# Fitting a nanobody to a type 1 fimbrial protein

How do you grip a surface with no charged side chains? This site on a type 1 fimbrial protein from Pseudomonadota consists largely of glycine, alanine, serine, threonine and proline, spread over strands and loops. A binder has to work with small nonpolar patches, hydroxyls, amides and exposed backbone.

Target sequence: MNGNAANPTVLLPAVSSTVLTSAGATAGTTSFTVGVSGCVAPTTTTQAIKTVFVGNQVTAAGNLGNTGTATNVALQLLDPATPTVPFNLGNAGGYAASGLTLPVGATSASHDFAVQYISEPGGATAGSVLGSVQYAVSYL

Starting nanobody (VHH): EVQLQASGGGLVQAGGSLRLSCAASRSLSEFYPMGWYRQAPGKQRELVASIFNDDYEYYPDSVKGRFAISRDNAENTVYLQMNSLKPEDTAVYYCNTRDRGYPDFWGQGTQVTVSS

In silico complex, binder last:
């Protein structure tokens, strides 16, 4: 199995547009879990598992574009364990995230990632924010 | 030119507590996420706590439940409350923030030494 259930939804909290007035401002950080199961258990060393994210609409800065009604807002993916290195989804093939590991003897594992609002130019307006991303796990 | 000043380190016995401070030269609202990192001799720097603009907090398992990050926006300061300290917590502690266009802004570290 290459991940969680088909089509999970991550619901972010509502935030005031006033927290997203400056360029680069972020808010609404929300964790979500990626898991694997039914794996062949490693026998000698922990197996690193890459999680490859491919955004369905991606901004020039590499964030998920908003298909909702708010302007000047996008969705940013990241690993909270490396908070200063958000995912850049702008490359062909998306972004391959680290963090998910399968310990020796384990047949399942999970890792928590996060998503948050970002106003790339500043001056976010009120409205809905919707983004979508596909992901897959890979042993390399 | 962002300056980050970490302070509050010292020598403490195992089981003790310390509170570290990270003072920023400008409003914290410009620099989320903010984080505390540590580096022991011969080891890589590792994240021990972070706080996001919306007060979302992250801790690795090694310190979860013992360390607490907080902030005072009026003082432009982020704190790390370290409780139930263990000798393996001995390290130089740094604070850092994301600033656009920079590779790293590592402030001066503060030494924490936990004796058994």
């Amino acid at each position: 199995m290459n991940g969680n259930a088909a089509n999970p939804t991550v619901l972010l909290p509502a935030v005031s547009s006033t927290v997203l007035t400056s360029a680069g401002a972020t808010a609404g950080t929300t964790s979500f879990t990626v898991g694997v199961s039914g794996c062949v258990a490693p026998t000698t060393t922990t197996q690193a598992i890459k999680t490859v994210f491919v955004g369905n609409q991606v901004t020039a800065a590499g964030n998920l574009g908003n298909t909702g009604t708010a302007t000047n807002v996008a969705l940013q993916l990241l690993d909270p364990a490396t908070p200063t290195v958000p995912f850049n989804l702008g490359n062909a093939g998306g972004y391959a995230a680290s963090g998910l590991t399968l310990p020796v003897g384990a047949t399942s594992a999970s890792h928590d990632f996060a998503v948050q609002y970002i106003s790339e130019p500043g001056g976010a307006t009120a409205g809905s924010v919707l983004g979508s991303v596909q992901y897959a796990v890979s042993y390399l | 030119e962002v300056q980050l000043q970490a302070s509050g380190g010292g020598l403490v016995q195992a089981g003790g507590s310390l509170r570290l401070s990270c003072a920023a030269s400008r409003s914290l609202s410009e620099f989320y996420p903010m984080g505390w990192y540590r580096q022991a001799p011969g080891k890589q720097r590792e994240l021990v706590a972070s706080i996001f603009n919306d007060d979302y907090e992250y801790y690795p398992d090694s310190v979860k439940g013992r360390f607490a990050i907080s902030r005072d926006n009026a003082e432009n300061t982020v704190y790390l409350q370290m409780n139930s300290l263990k000798p393996e917590d001995t390290a130089v502690y740094y604070c850092n923030t994301r600033d656009r266009g920079y590779p790293d802004f590592w402030g001066q570290g503060t030494q924490v030494t936990v004796s058994s």

All structures and binding effects here are predicted by computation, and none has been measured. Numbering is sequential along each chain, without an antibody scheme.

In the starting complex, the nanobody's Pro33, Leu47 and Phe52 gather around target Pro83. Its Asp54 hydrogen-bonds to the target's Gly28–Thr29 loop, Tyr56 and Tyr58 lie against target Pro80, and Arg98 rests on target Thr84. Each mutant is compared with the template, the best design so far. Swaps are always in the nanobody.

## 1. D54M/Y58A/R98V

D54M/Y58A/R98V is predicted to bind far more weakly than the starting template. In CDR2, Asp54 hydrogen-bonds to the backbone of target Gly28 and Thr29 and to the Thr29 side chain, which methionine is poorly equipped to do. Alanine removes the ring covering target Pro80 and Ala81, and valine shortens CDR3's reach toward Thr84. The mutant has no reliable placement, and any of these swaps could be responsible.

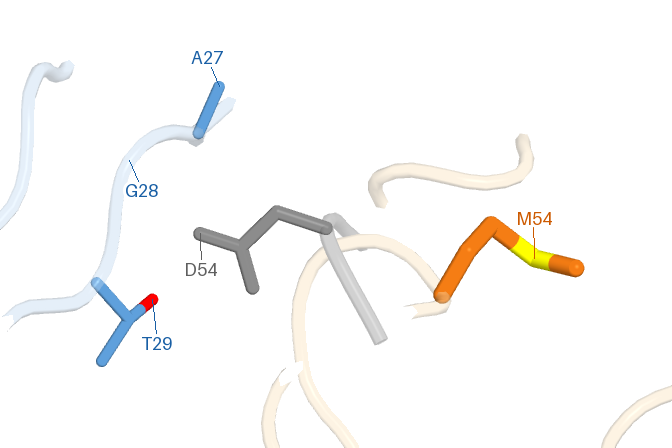
D54M overlaid on the template's pose near target Ala27, Gly28 and Thr29, with the old side chain gray, the new one orange and target residues blue. These views use one predicted model apiece and draw its polar contacts as dashes; the discussion ignores those that don't recur across predictions.

## 2. Y56N

Y56N is expected to hurt badly. Tyr56 in CDR2 spans target Thr29, Ser31 and Pro80, and with asparagine there the model cannot settle on a binding mode. A small amide probably cannot replace the broad face of a ring.

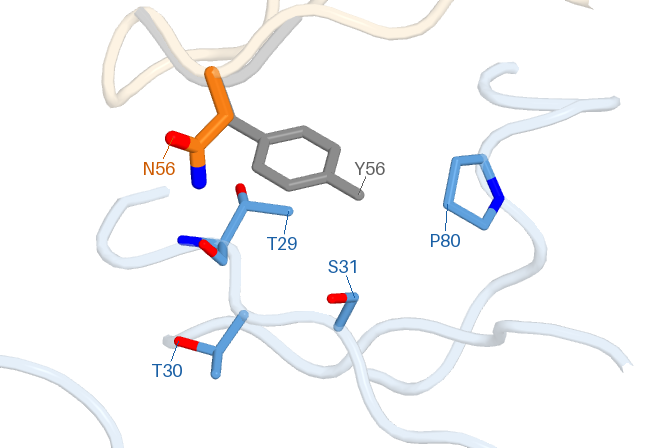
Y56N superimposed on the template's pose, with target Thr29, Thr30, Ser31 and Pro80.

## 3. Y56P

With Y56P, the nanobody is predicted to bind much more weakly, and its position is again uncertain. Proline has little reach toward the patch that tyrosine covers. It also removes a backbone NH and restricts the chain, which may distort CDR2.

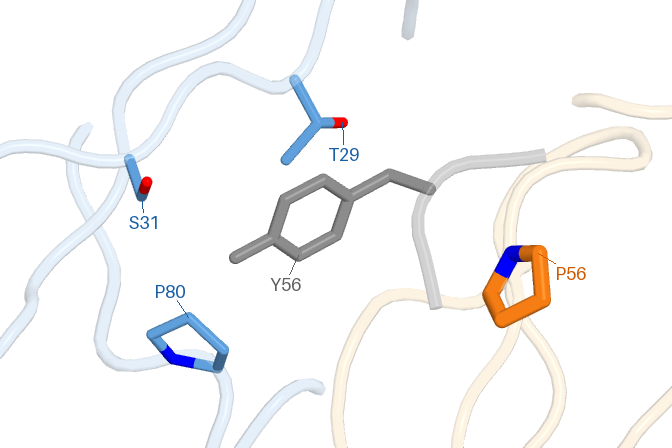
Y56P in the template's pose, beside target Thr29, Ser31 and Pro80.

## 4. Y56R

Y56R is also expected to hurt severely, leaving no dependable complex. Arginine has ample length, but it is flexible and charged, and target Thr29, Ser31 and Pro80 offer no countercharge. Together, the single swaps suggest that this position needs a rigid, flat surface.

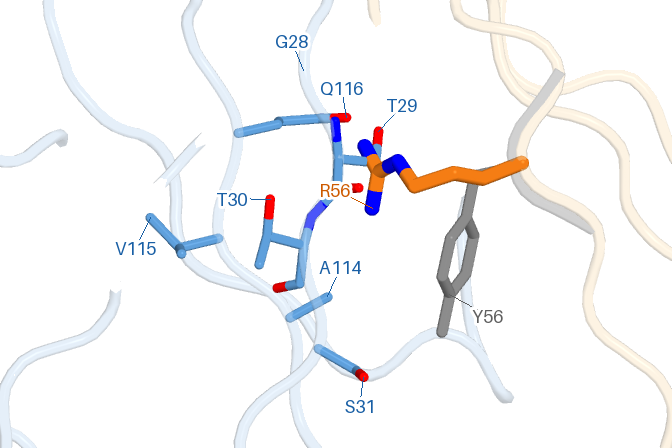
Y56R overlaid on the template's pose, among target Gly28 to Ser31 and Ala114 to Gln116.

## 5. S50Y/F52M/Y56T

Much weaker binding is predicted for S50Y/F52M/Y56T. Ser50 only grazes target Pro80 and Pro83, so tyrosine there may be crowded. Methionine replaces the Phe52 ring that sits on target Thr29, Leu78 and Pro83, while threonine removes the ring at 56. No trustworthy arrangement emerges, and the loss at 56 could be enough to account for that.

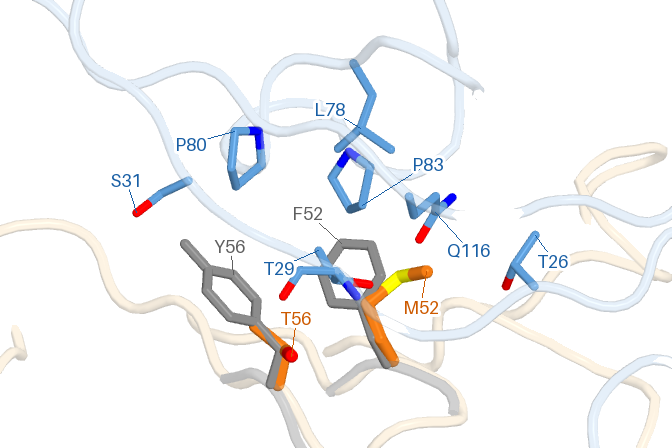
F52M/Y56T placed on the template's pose, near target Thr29, Ser31, Leu78, Pro80 and Pro83.

## 6. S50T/F52S/Y58F

S50T/F52S/Y58F is expected to hurt greatly. Two swaps are conservative, adding a methyl at 50 and removing a hydroxyl at 58. Serine at 52 gives up a whole hydrophobic ring against target Leu78 and Pro83, making it my main suspect, although the docking is too uncertain to confirm this.

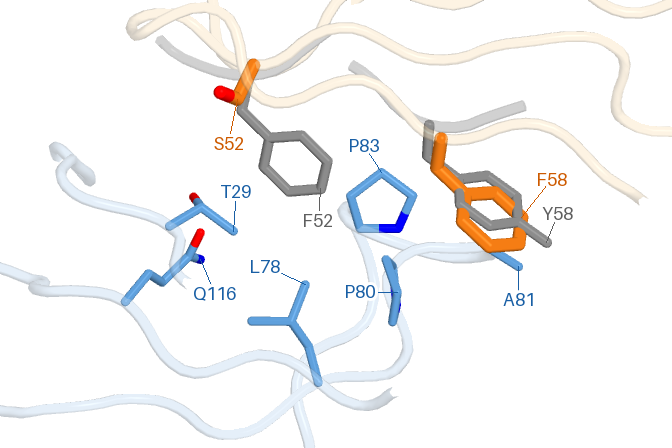
F52S/Y58F with target Thr29, Leu78, Pro80, Ala81, Pro83 and Gln116.

## 7. F52L/Y58I/R98L

The F52L/Y58I/R98L mutant is predicted to bind more weakly. Branched aliphatic side chains replace both the rings against target Pro83 and Pro80 and the arginine against Thr84. The complex is poorly defined, which hints that hydrophobicity alone is insufficient and that shape matters too.

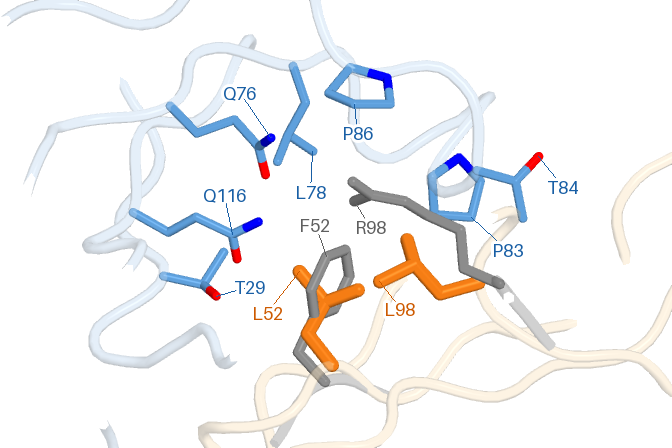
R98L and F52L overlaid on the template's pose, near target Leu78, Pro83, Thr84 and Pro86.

## 8. P33V/Y56F/D104E

P33V/Y56F/D104E is predicted to bind more tightly and becomes the template. Val33 in CDR1 keeps proline's contact with target Pro83. Phe56 stays on target Thr29 and Ser31 but leaves Pro80, so the tyrosine hydroxyl appears dispensable. Glu104, like the aspartate before it, makes no lasting contact here.

The gain shows up in the nanobody's Tyr32, which now lies against target Pro83 and Thr84 and hydrogen-bonds to the Pro83 backbone, while Asp54 loses its packing on Gly28. Removing the neighboring proline may let CDR1 adjust, but no swap is tested alone.

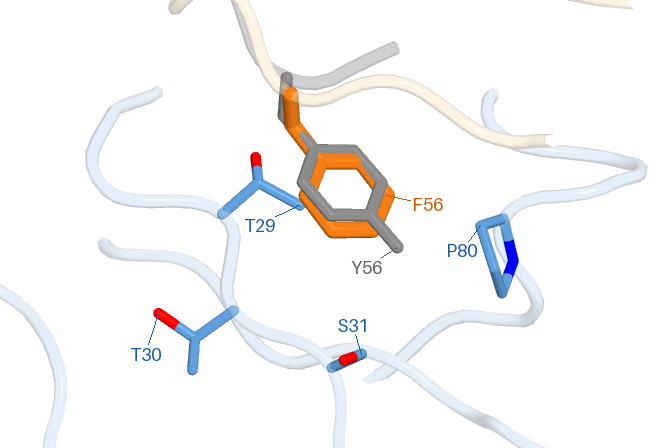
Y56F beside target Thr29, Thr30, Ser31 and Pro80.

## 9. N53G/F56L/Y58Q

N53G/F56L/Y58Q is expected to hurt badly. Asn53 only brushes target Thr26, but glycine may loosen CDR2. The other swaps remove the rings over target Thr29 and Ser31 and over Pro80 and Ala81. The model finds no convincing fit, consistent with a preference for aromatics here.

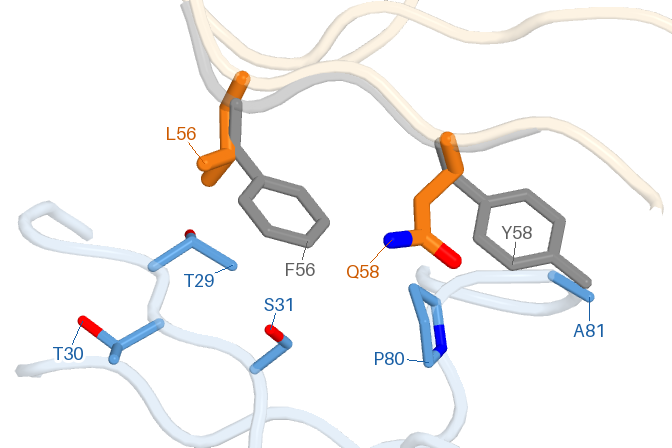
Y58Q and F56L superimposed on the template's pose, with target Thr29 to Ser31, Pro80 and Ala81.

## 10. R100L

R100L is predicted to bind more weakly. Arg100 in CDR3 hydrogen-bonds to the target's Gly24 backbone and to Thr26, against which it also packs. Leucine merely skims Gly24. In this pose, the likely cost is leaving that stretch of strand without its polar partner.

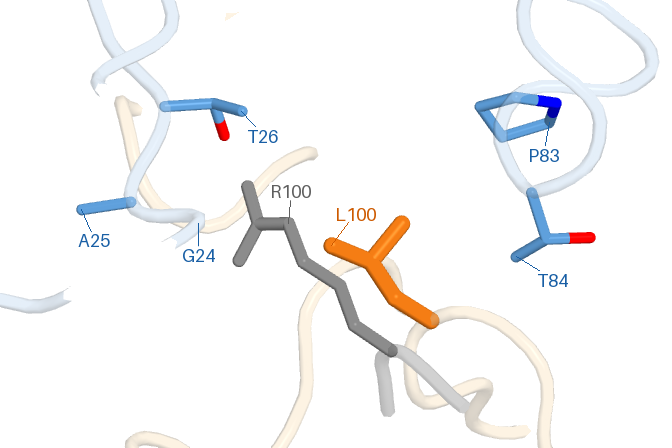
R100L with target Gly24, Ala25, Thr26, Pro83 and Thr84.

## 11. S50R/D99G/R100Y

For S50R/D99G/R100Y, the prediction is far weaker binding. Arginine puts bulk and charge where Ser50 just reaches target Pro80, and glycine may slacken CDR3 where Asp99 grazes Thr84. Tyrosine is unlikely to reproduce Arg100's bonds to target Gly24 and Thr26. With the placement unresolved, these effects cannot be separated.

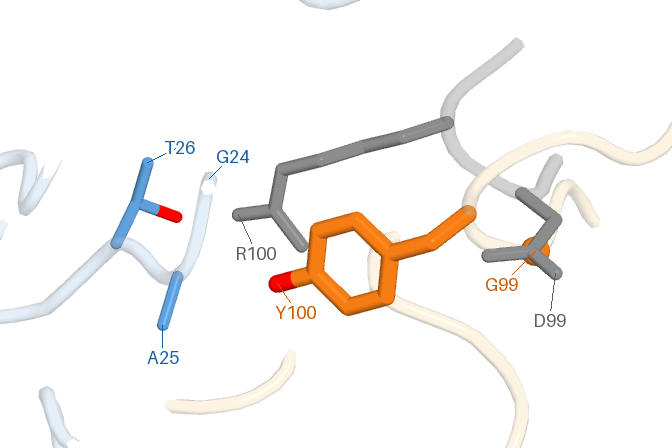
R100Y and D99G laid over the template's pose, near target Gly24, Ala25 and Thr26.

## 12. R100E

R100E is expected to hurt a great deal. Glutamate makes only glancing contact with target Gly24, Ala25 and Thr26, and it cannot donate hydrogen bonds as arginine does. The nanobody's Tyr32 also loses its packing on target Pro83 and Thr84, and Phe52 its contact with Pro80. An uncompensated negative charge may explain why the disturbance spreads further than with leucine.

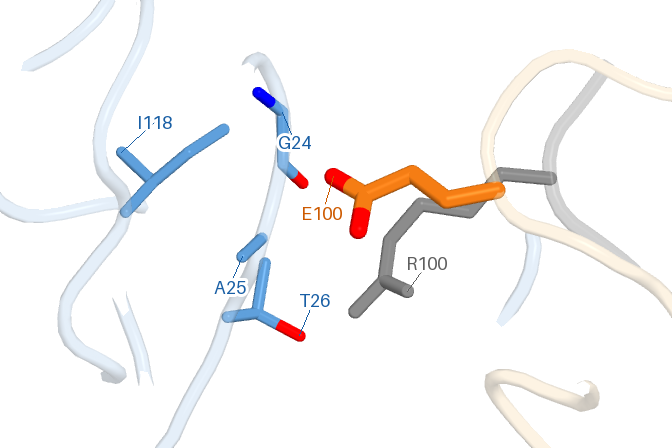
R100E beside target Gly24, Ala25, Thr26 and Ile118.

## 13. S50I/Y58R/R100M

S50I/Y58R/R100M is predicted to bind much more weakly, with no well-defined complex. Isoleucine enlarges position 50 next to target Pro80, arginine replaces the ring on Pro80 and Ala81, and methionine gives up the polar links to Gly24 and Thr26. Each is a plausible contributor.

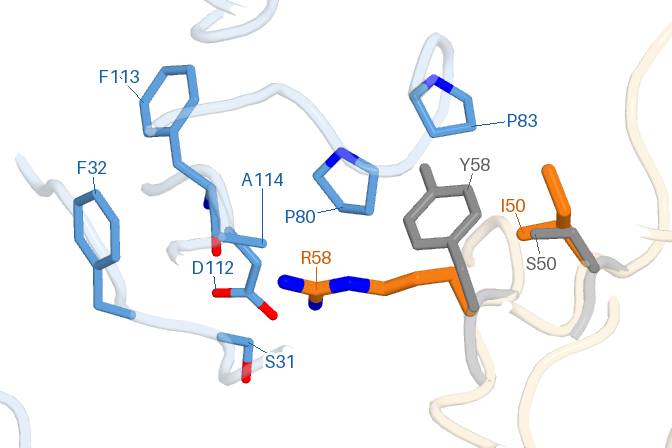
Y58R and S50I overlaid on the template's pose, near target Ser31, Pro80, Pro83 and Asp112 to Ala114.

## 14. Y32N

Y32N is expected to help, and it becomes the template. Tyr32 packs on target Pro83 and Thr84 and hydrogen-bonds to the Pro83 backbone and Gln116. Asn32 changes partners as the pose shifts, bonding to the backbone of target Gly24 and Thr26 and to the Thr26 side chain, and packing on Ala25 and Thr26. A compact amide that both donates and accepts seems well suited to this exposed strand.

Elsewhere, the nanobody's Asn53 gains a bond to the target's Thr26 backbone, Leu47 packs on Pro83, and Phe56 regains Pro80 as Phe52 leaves it.

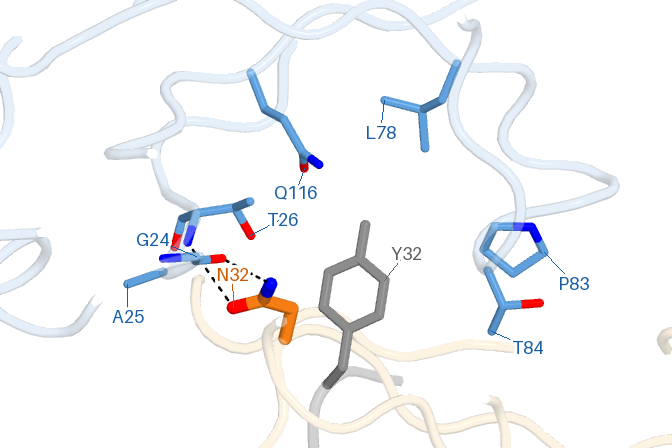
Y32N among target Gly24 to Thr26, Leu78, Pro83, Thr84 and Gln116.

## 15. S50Y/F56N/Y58W

S50Y/F56N/Y58W is predicted to bind far more weakly, and its orientation is unclear. Ser50 now sits against target Pro83, probably leaving little room for tyrosine. Asparagine again removes the ring over target Thr29, Ser31 and Pro80. That swap could mask whatever tryptophan does at Pro80 and Ala81.

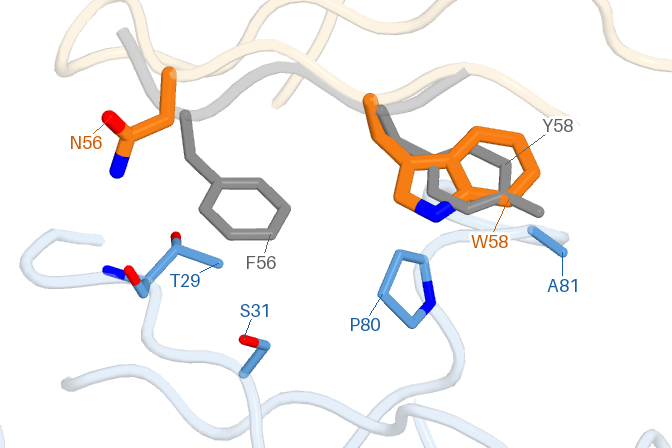
Y58W and F56N placed on the template's pose, with target Thr29, Ser31, Pro80 and Ala81.

## 16. E30D/R100L/P103R

Tighter binding is predicted for E30D/R100L/P103R, which becomes the template. Positions 30 and 103 make no persistent target contact before or after. Arg100, which in the shifted pose bonds to target Ser22, gives way to a leucine that retains the packing on Gly24 and Ala25.

The nanobody's Tyr102 gains a hydrogen bond to target Gln76 and packs on Pro86, and Val33 reaches Thr84. Asn32 loses its Ala25 contact and its bond to the Thr26 backbone. Removing Pro103 may free CDR3 to bring Tyr102 in. Leucine, unfavorable in mutant 10, is perhaps tolerated because Asn32 now bonds to Gly24 and Thr26, but no swap can be credited individually.

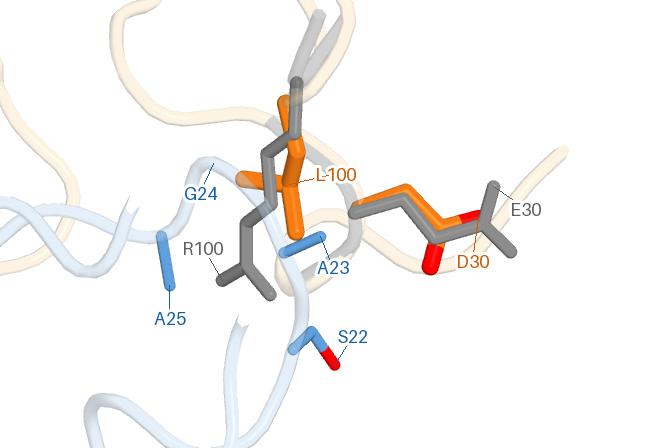
R100L and E30D with target Ser22, Ala23, Gly24 and Ala25.

## What this target wants

The best design is mutant 16, which carries E30D/Y32N/P33V/Y56F/R100L/P103R/D104E. It has a confidently modelled interface and is predicted to bind far more tightly than the starting nanobody.

Final sequence: EVQLQASGGGLVQAGGSLRLSCAASRSLSDFNVMGWYRQAPGKQRELVASIFNDDFEYYPDSVKGRFAISRDNAENTVYLQMNSLKPEDTAVYYCNTRDLGYREFWGQGTQVTVSS

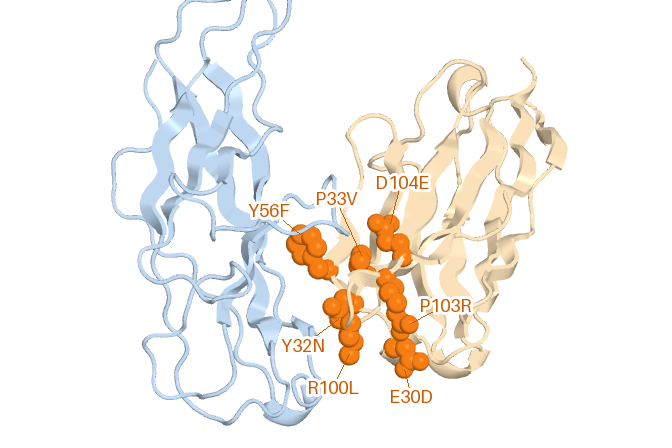
The whole final complex, with the target pale blue, the nanobody pale orange and side chains that differ from the start as orange spheres.

The predictions favor nonpolar cover for the target's prolines and their neighbors: Phe52 on Leu78 and Pro83, Phe56 on Thr29, Ser31 and Pro80, and Tyr58 on Pro80 and Ala81, with Val33 and framework Leu47 closing around Pro83. The case for an aromatic ring is strongest at 56, since 52 and 58 change only in combinations.

Along the target's Gly24–Thr29 stretch, they favor short hydrogen-bonding side chains, namely Asn32, Asn53 and Asp54. CDR3 completes the interface, with Leu100 on target Gly24 and Ala25, Tyr102 on Gln76 and Pro86, and Arg98 and Glu104 at Thr84, where the glutamate now forms a hydrogen bond.

They argue against losing the CDR2 rings, placing glutamate at 100 and, less certainly, enlarging Ser50. Arginine at 100 appears worth keeping unless another residue supplies the hydrogen bonds to target Gly24 and Thr26.